Fitting a minibinder to the helices of a MerR family regulator

The site on this bacterial MerR family transcriptional regulator posed a problem of mixed chemistry. It consisted of helices and a short loop, with oily leucines, valines and methionines lying among charged arginines and acids. A binder had to cover the greasy parts without stranding polar groups away from water.

The target sequence: MEHRQDEPVYVISIAAKLCDMHPQTLRLYERLGLVKPRRMDNRNRLYSDEDINRLRQIQRLTRDLGVNLAGVEVILNLLEQMEQMRAEMQAELDRLRAELAKRS

The starting design, a 74-residue minibinder: QFLRYFSKLFLALAAAKNDDDDDDDDDEDSEERRKFRKEFRRVAAKVAKGEGDEETERAAARMSRRLFDYIVFS

Backbone model:
Amino acid sequence: MEHRQDEPVYVISIAAKLCDMHPQTLRLYERLGLVKPRRMDNRNRLYSDEDINRLRQIQRLTRDLGVNLAGVEVILNLLEQMEQMRAEMQAELDRLRAELAKRS
Amino acid sequence: QFLRYFSKLFLALAAAKNDDDDDDDDDEDSEERRKFRKEFRRVAAKVAKGEGDEETERAAARMSRRLFDYIVFS
Repeated sequence: MEHRQDEPVYVISIAAKLCDMHPQTLRLYERLGLVKPRRMDNRNRLYSDEDINRLRQIQRLTRDLGVNLAGVEVILNLLEQMEQMRAEMQAELDRLRAELAKRS
Repeated sequence: QFLRYFSKLFLALAAAKNDDDDDDDDDEDSEERRKFRKEFRRVAAKVAKGEGDEETERAAARMSRRLFDYIVFS
């Protein structure tokens, strides 16, 4: 049984191991708004698969490509805009398909 | 179109590079990255100045596509 990509599953220690990062780095990224895990209380966060994927993208930008943290934010916002555009185009195609199905 | 977003991505990456490029790491991987970064900076400088070199713009598009695939697809 698969869980949703946005379902919070991982505690910070597990998320840190999955991303090959220190837990303090994950807290920094949350403070900067680069990742937004669900808070259970003041000290406990749960990360989703979507959060892990985002943390890995940050890793590729910083560690592999040498991008500073200000640049990471700009680039991640651009990637999100591109995905939003794709999703809107897909939703419009689905509406047109539904209208064509009504005429038959 | 996605092509215009690739141009924005290319310029954002060029502007966001750290000034700590003088690391004496490492191995064959490090050298390959240095060659890519050199070419990236050369092309980015021409694109930022708005010079009308068609081959430069085609190189920028190819590099942007490869970077997008690398960042997005793990």

All structures and binding changes described here were computational predictions, not observations. Each mutant was built on the best design so far, the incumbent, and compared with it.

Versus the starting design, L67I was predicted to bind better. The start had no reliable docked position, whereas the mutant did, with Ile67 in the binder's third helix resting against target Leu65. Isoleucine branches closer to the backbone than leucine, and that shape may have suited this oily spot. The mutant became the incumbent.

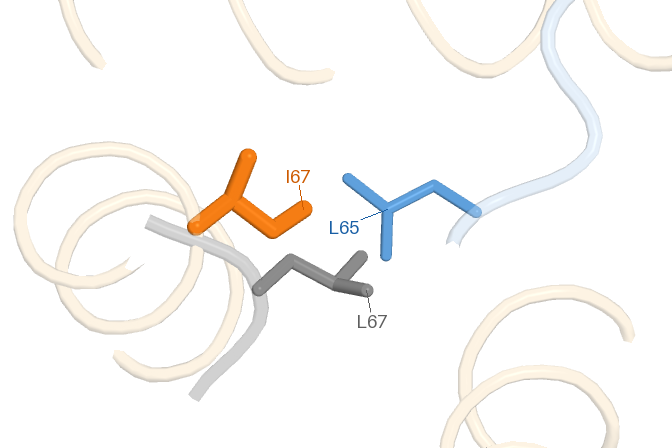
L67I beside target Leu65, with the old side chain gray, the new one orange and target residues blue. Each close-up shows one of several predicted models, with close polar atoms joined by dashes; the text counts only contacts that most of the models share.

For F2M + I71V, the computed verdict was a gain. Met2, in the binder's first helix, covered target Met82, Met85 and Arg86 as phenylalanine had. In the third helix, the smaller Val71 gave up Leu65 but kept Gln57, Leu61, Leu79 and a backbone hydrogen bond to Arg60. Binder Phe73 also reached target Glu83, while Phe36 left Leu65. The pair may have let the helices settle more comfortably, and both changes were kept.

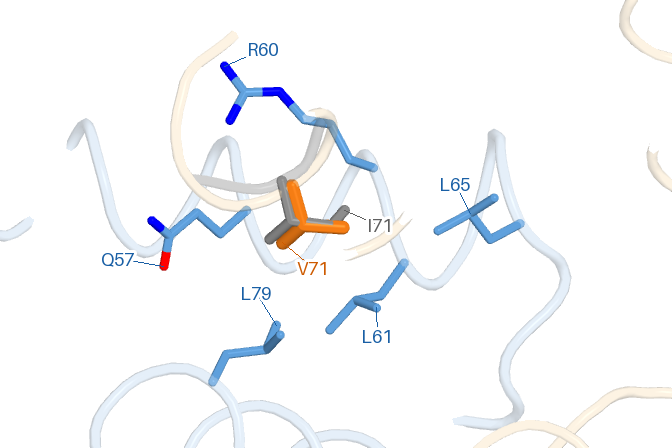
I71V among target Gln57, Arg60, Leu61, Leu65 and Leu79.

D29S: no real change in predicted binding. Neither aspartate nor serine at this position in the binder's second helix made lasting contact with the target, so the lost charge apparently mattered little. Asp29 stayed.

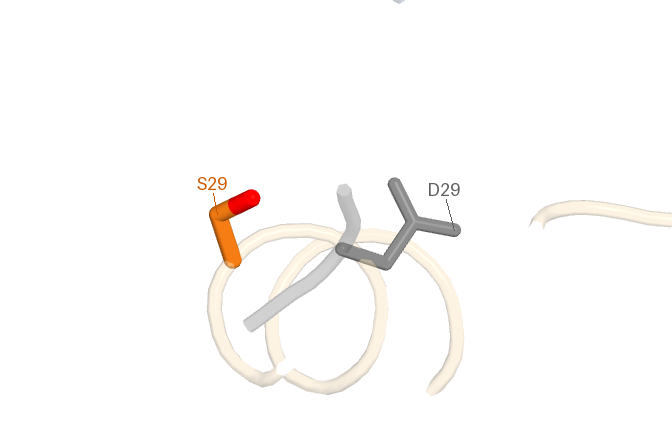
D29S, with no target residue near enough to draw.

L13K + Y70W was a probable impairment, and a large one. Binder Leu13 had lain against target Ile75, while Tyr70 had leaned on Arg60 and hydrogen-bonded to Asp64. The mutant could not be placed with confidence. A charge facing an oily side chain or an oversized ring could each have been responsible, and both were discarded.

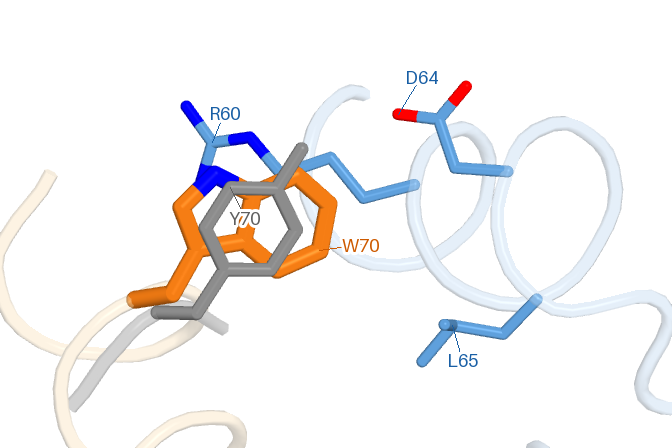
Y70W with target Arg60, Asp64 and Leu65.

The binder was next changed by I67L + F73G, and predicted binding weakened. Either residue at 67 only grazed target Leu65. Phe73, in the binder's tail, had covered target Glu83 and Arg86, but glycine merely brushed Arg60. Binder Gln1 and Met2 also lost Met85, and Phe6 lost Met82. Removing the ring may have loosened that end of the interface, though the mutant also undid the earlier helpful isoleucine. Neither change was kept.

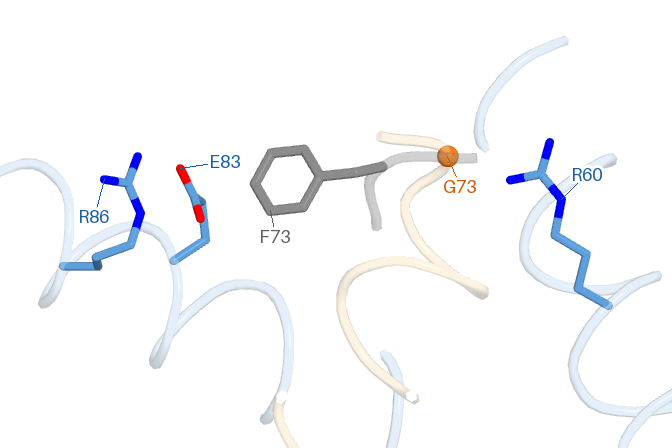
F73G with target Arg60, Glu83 and Arg86.

Versus the incumbent, R62E was expected to bind about equally well. This position in the binder's third helix had no persistent partner on the target with either charge, which probably explained the indifference. The incumbent stood.

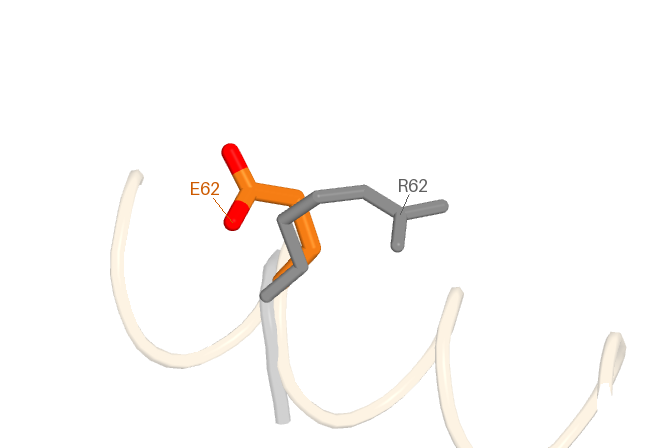
R62E, with no target residue within drawing range.

For Y5E + A16I + R33Q + F68L, the modelled verdict was a heavy loss. Binder Tyr5 had spanned target Leu78, Gln81, Met82 and Met85, and Phe68 had covered Leu79, Met82 and Glu83. The backbone of binder Ala16 had hydrogen-bonded to target Asn68, and Arg33 had skimmed Asp64. No dependable pose remained. A glutamate on a largely oily patch was one plausible cause, but the four changes could not be separated, and all were dropped.

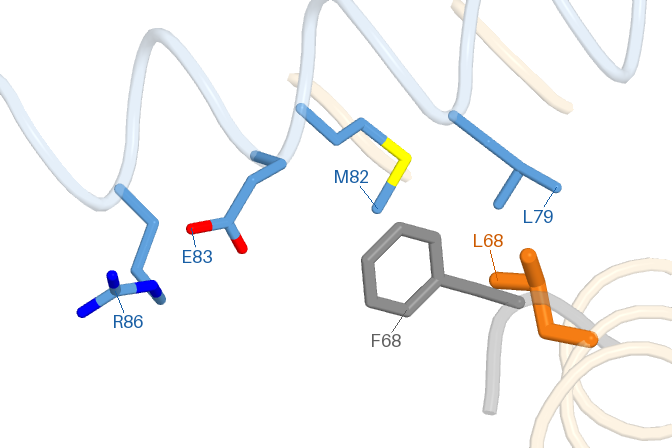
F68L with target Leu79, Met82, Glu83 and Arg86.

A14S + K17I + N18P + Y70F: a better binder, by prediction. In the loop after the binder's first helix, Lys17 and Asn18 had hydrogen-bonded to the backbone of target Leu65 and Gly66. Now Ile17 nestled against target Val67, Pro18 just brushed Gly66, and Ser14 stayed out of contact like the alanine before it. Phe70 lacked tyrosine's hydrogen bond to target Asp64 but added Leu65 to its packing on Arg60 and Asp64. Exposed hydrogen bonds compete with water, so exchanging them for oily contact may have paid. All four changes entered the incumbent.

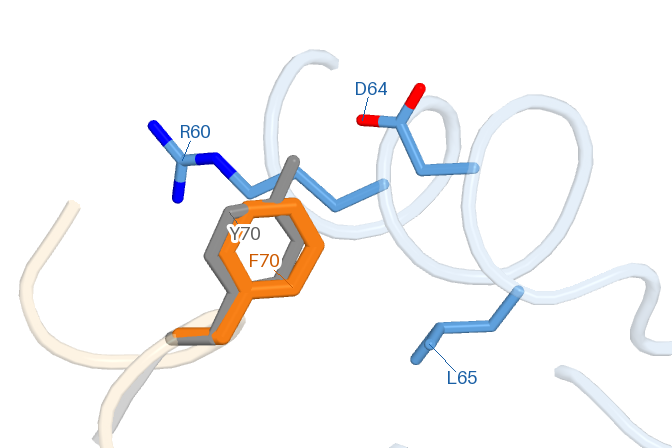
Y70F against target Arg60, Asp64 and Leu65.

D29E was a probable wash. The longer acid found no regular partner on the target either. Binder Phe73 slipped off target Glu83 without evident cost, and the change was set aside.

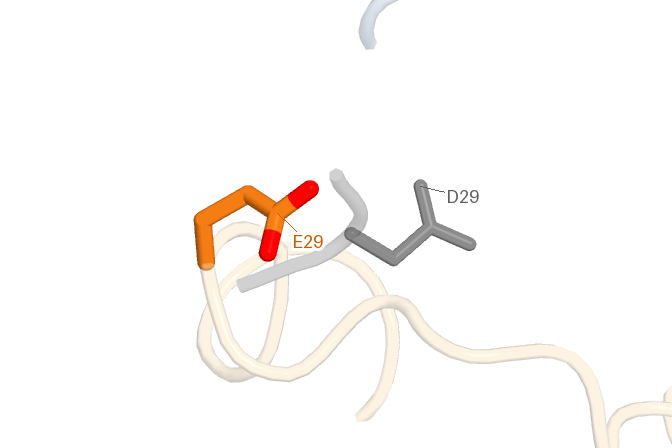
D29E, with the old binder laid onto the new pose and no target residue close enough to show.

The binder was then changed by Y5L + F68V, and predicted binding strengthened. Leu5 kept target Gln81, Met82 and Met85, giving up Leu78 and the hydrogen bond to Gln81. Val68 only skimmed the surface that phenylalanine had covered, while binder Ile67 gained target Leu79. Binder Met2 lost Arg86, Val72 lost Leu79, and Arg33 lost a salt bridge to Asp64. So much lost contact did not readily explain a gain, although smaller side chains may have allowed a better fit. Both were carried forward.

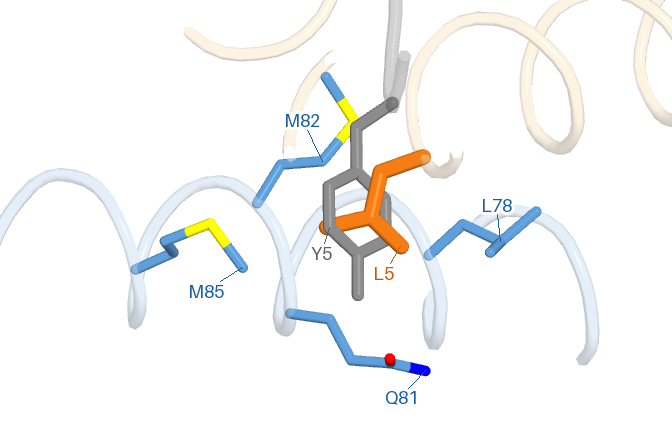
Y5L with target Leu78, Gln81, Met82 and Met85.

Versus the incumbent, Q1S + V68F was computed to bind about as well. The binder's first residue barely reached target Met85 in either form. The restored ring again covered target Leu79, Met82 and Glu83, binder Met2 regained Arg86, and Val72 met Leu79 and Glu83. However, Ile67 left Leu79 and Phe73 left Glu83. The two arrangements seemed interchangeable, hinting that Leu5 had mattered more in the previous gain. The incumbent remained.

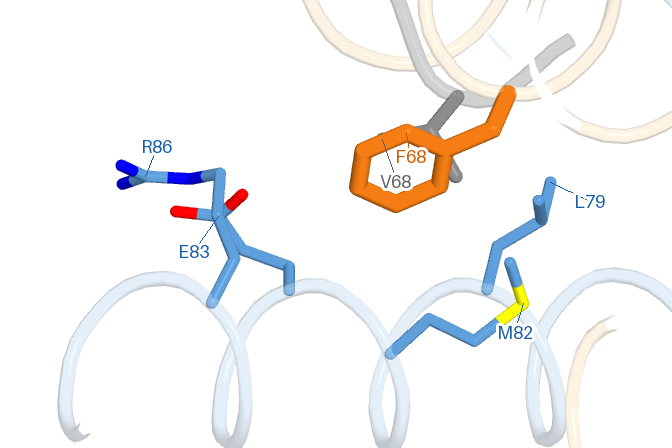
V68F with target Leu79, Met82, Glu83 and Arg86.

For Q1W + R33N, the predicted verdict was a large loss. Binder Trp1 made fuller contact with target Met85 than glutamine had. In the second helix, Arg33 had lightly touched the target from Arg63 to Gly66, and the shorter asparagine fell out of reach. Those light contacts may have mattered more than they appeared to, or the tryptophan may have been disruptive. Both were rejected.

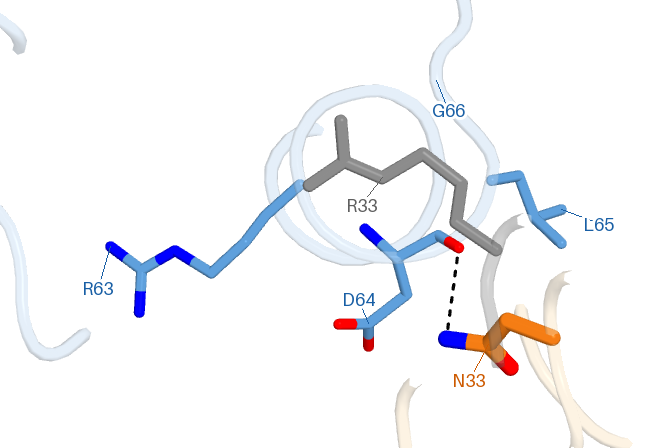
R33N near target Arg63, Asp64, Leu65 and Gly66.

A16F + I67V: a much worse binder in the model. Binder Phe16 retained the backbone-to-backbone hydrogen bond with target Asn68 and spread over Asn68, Ala70, Gly71 and Val74. Binder Val67 lost target Leu79 and only grazed Leu65, while Val72 picked up Leu79 and Phe73 left Glu83. The ring's extra contact did not save the design, perhaps because it crowded a close approach or because valine left a gap. Neither change survived.

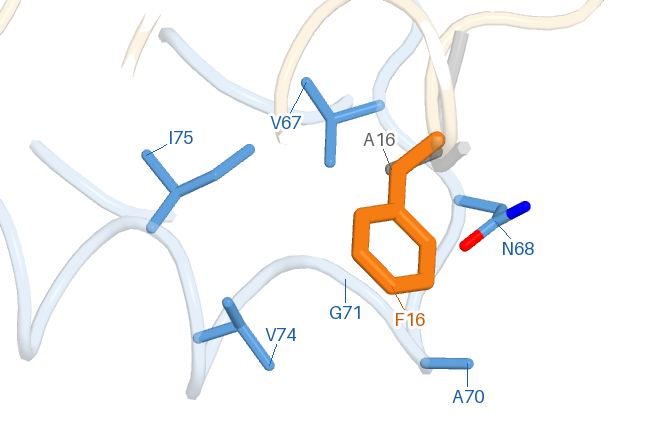
A16F with target Val67, Asn68, Ala70, Gly71, Val74 and Ile75.

L5A + I17M + F70Y + V71I was a probable impairment, by a wide margin. Binder Ala5 barely reached target Met82 and Met85, and Met17 traded firm packing on Val67 for glancing contact along the target loop. Tyr70 recovered its hydrogen bond to target Asp64 but lost Arg60 and Leu65. Ile71 added packing on those two residues, and Pro18 settled on Gly66. Thinner oily contact at positions 5, 17 and 70 plausibly outweighed the additions, and the set was dropped.

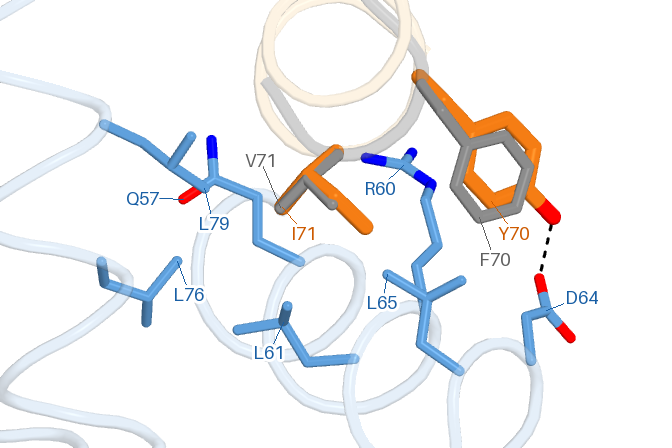
V71I + F70Y with target Gln57, Arg60, Leu61, Asp64, Leu65 and Leu79 among the residues shown.

The binder was changed by D29S again, now in a newer background, with no net effect on predicted binding. Position 29 still had no steady hold on the target. Binder Val68 gained packing on target Leu79 to no clear benefit, and Asp29 was retained.

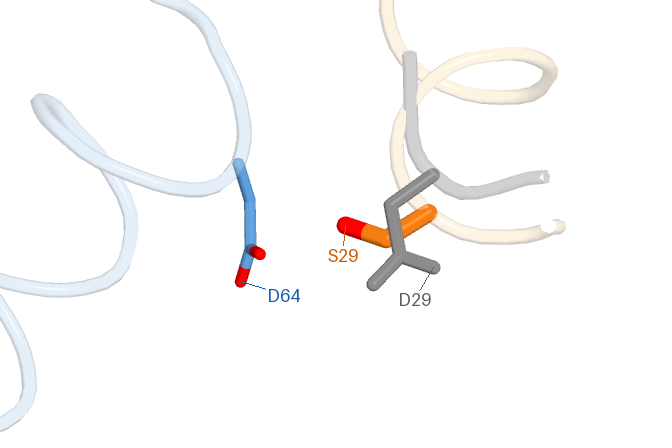
D29S near target Asp64.

Versus the incumbent, F6M + E32R was predicted to bind better. Binder Met6 touched target Met82 more lightly than phenylalanine had. In the second helix, Glu32 had lacked a partner, but Arg32 formed a salt bridge with target Asp64. Binder Met2 regained Arg86 and Arg33 packed against Gly66, although Asp29 now sat near the like charge of Asp64. The new ion pair was the most obvious explanation, but it was not tested alone. Both changes joined the incumbent.

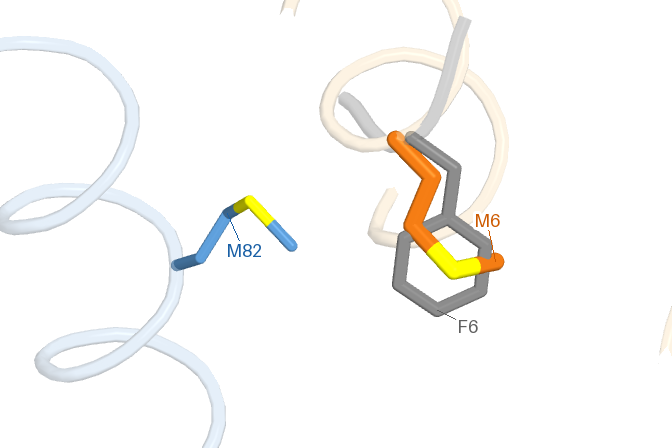
F6M beside target Met82.

For A16M + R33E, the computed verdict was a steep loss. Binder Ala16 had held target Asn68 through its backbone, while Arg33 had hydrogen-bonded to the backbone of Arg63 and lain across Asp64, Leu65 and Gly66. The mutant had no trustworthy pose. Methionine may have crowded the loop, and glutamate could have been repelled by Asp64. Neither was adopted.

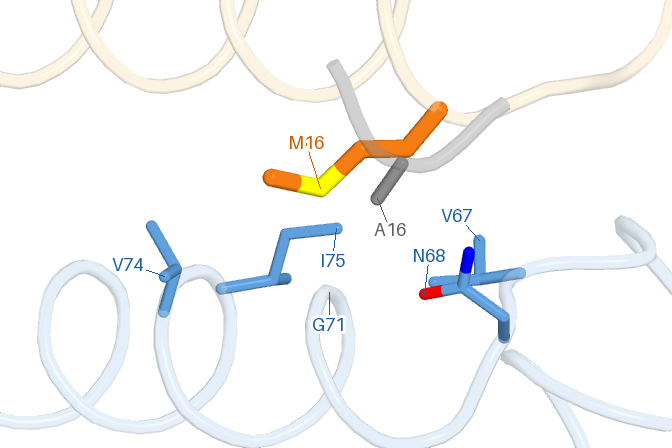
A16M with target Val67, Asn68, Gly71, Val74 and Ile75.

R33M + F36Y: a far worse binder, as modelled. Binder Met33 kept only target Leu65 and could not supply arginine's hydrogen bond. Tyr36 lost the contact with Leu65 that phenylalanine had made. Binder Met6 gained packing on Met82 and Pro18 on Gly66, but Ala12 left Ile75 and Ala16 lost its hydrogen bonds to Asn68. Disturbing the second helix seemed to have unseated part of the first, and the incumbent stood.

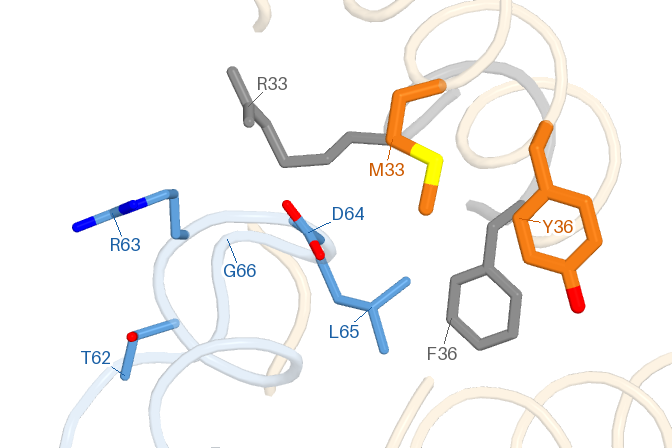
R33M + F36Y facing target Thr62, Arg63, Asp64, Leu65 and Gly66.

The best design overall was therefore the F6M + E32R mutant, which carried F2M + Y5L + F6M + A14S + K17I + N18P + E32R + L67I + F68V + Y70F + I71V. It was predicted to bind far better than the start, with a confidently modelled interface.

Its sequence: QMLRLMSKLFLALSAAIPDDDDDDDDDEDSERRRKFRKEFRRVAAKVAKGEGDEETERAAARMSRRIVDFVVFS

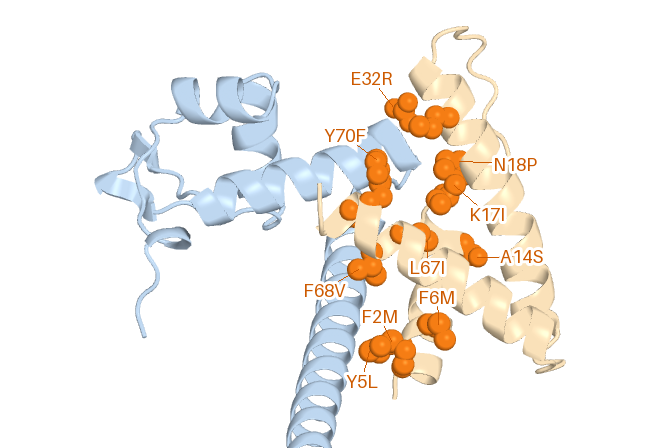
The final complex, with the target pale blue, the binder pale orange and side chains that differ from the start as orange spheres.

The predictions favored a broad, mostly oily surface of moderately sized side chains. Binder Met2 and Leu5 covered target Met82 and Met85, Leu9 met Leu79 and Met82, and Ala12 and Leu13 lay on Ile75. Ile67 and Val71 shared target Leu79, with Val71 also reaching Leu61. Phenylalanines at binder positions 36 and 70 met target Leu65, Ile17 met Val67, and Phe73 rested on Glu83.

At the polar rim, the predictions favored a small residue at binder position 16, its backbone bonded to target Asn68, and long, positive side chains at 32 and 33, beside Asp64. Every mutant that enlarged Ala16 or replaced Arg33 fared far worse, though each carried other changes too. Positions 29 and 62 tolerated the substitutions tried, and 68 accepted valine or phenylalanine. On this evidence, the things to avoid were charges on the oily face, stripping down the side chains at 5 or 73, and adding bulk or hydroxyl groups merely to make more contacts.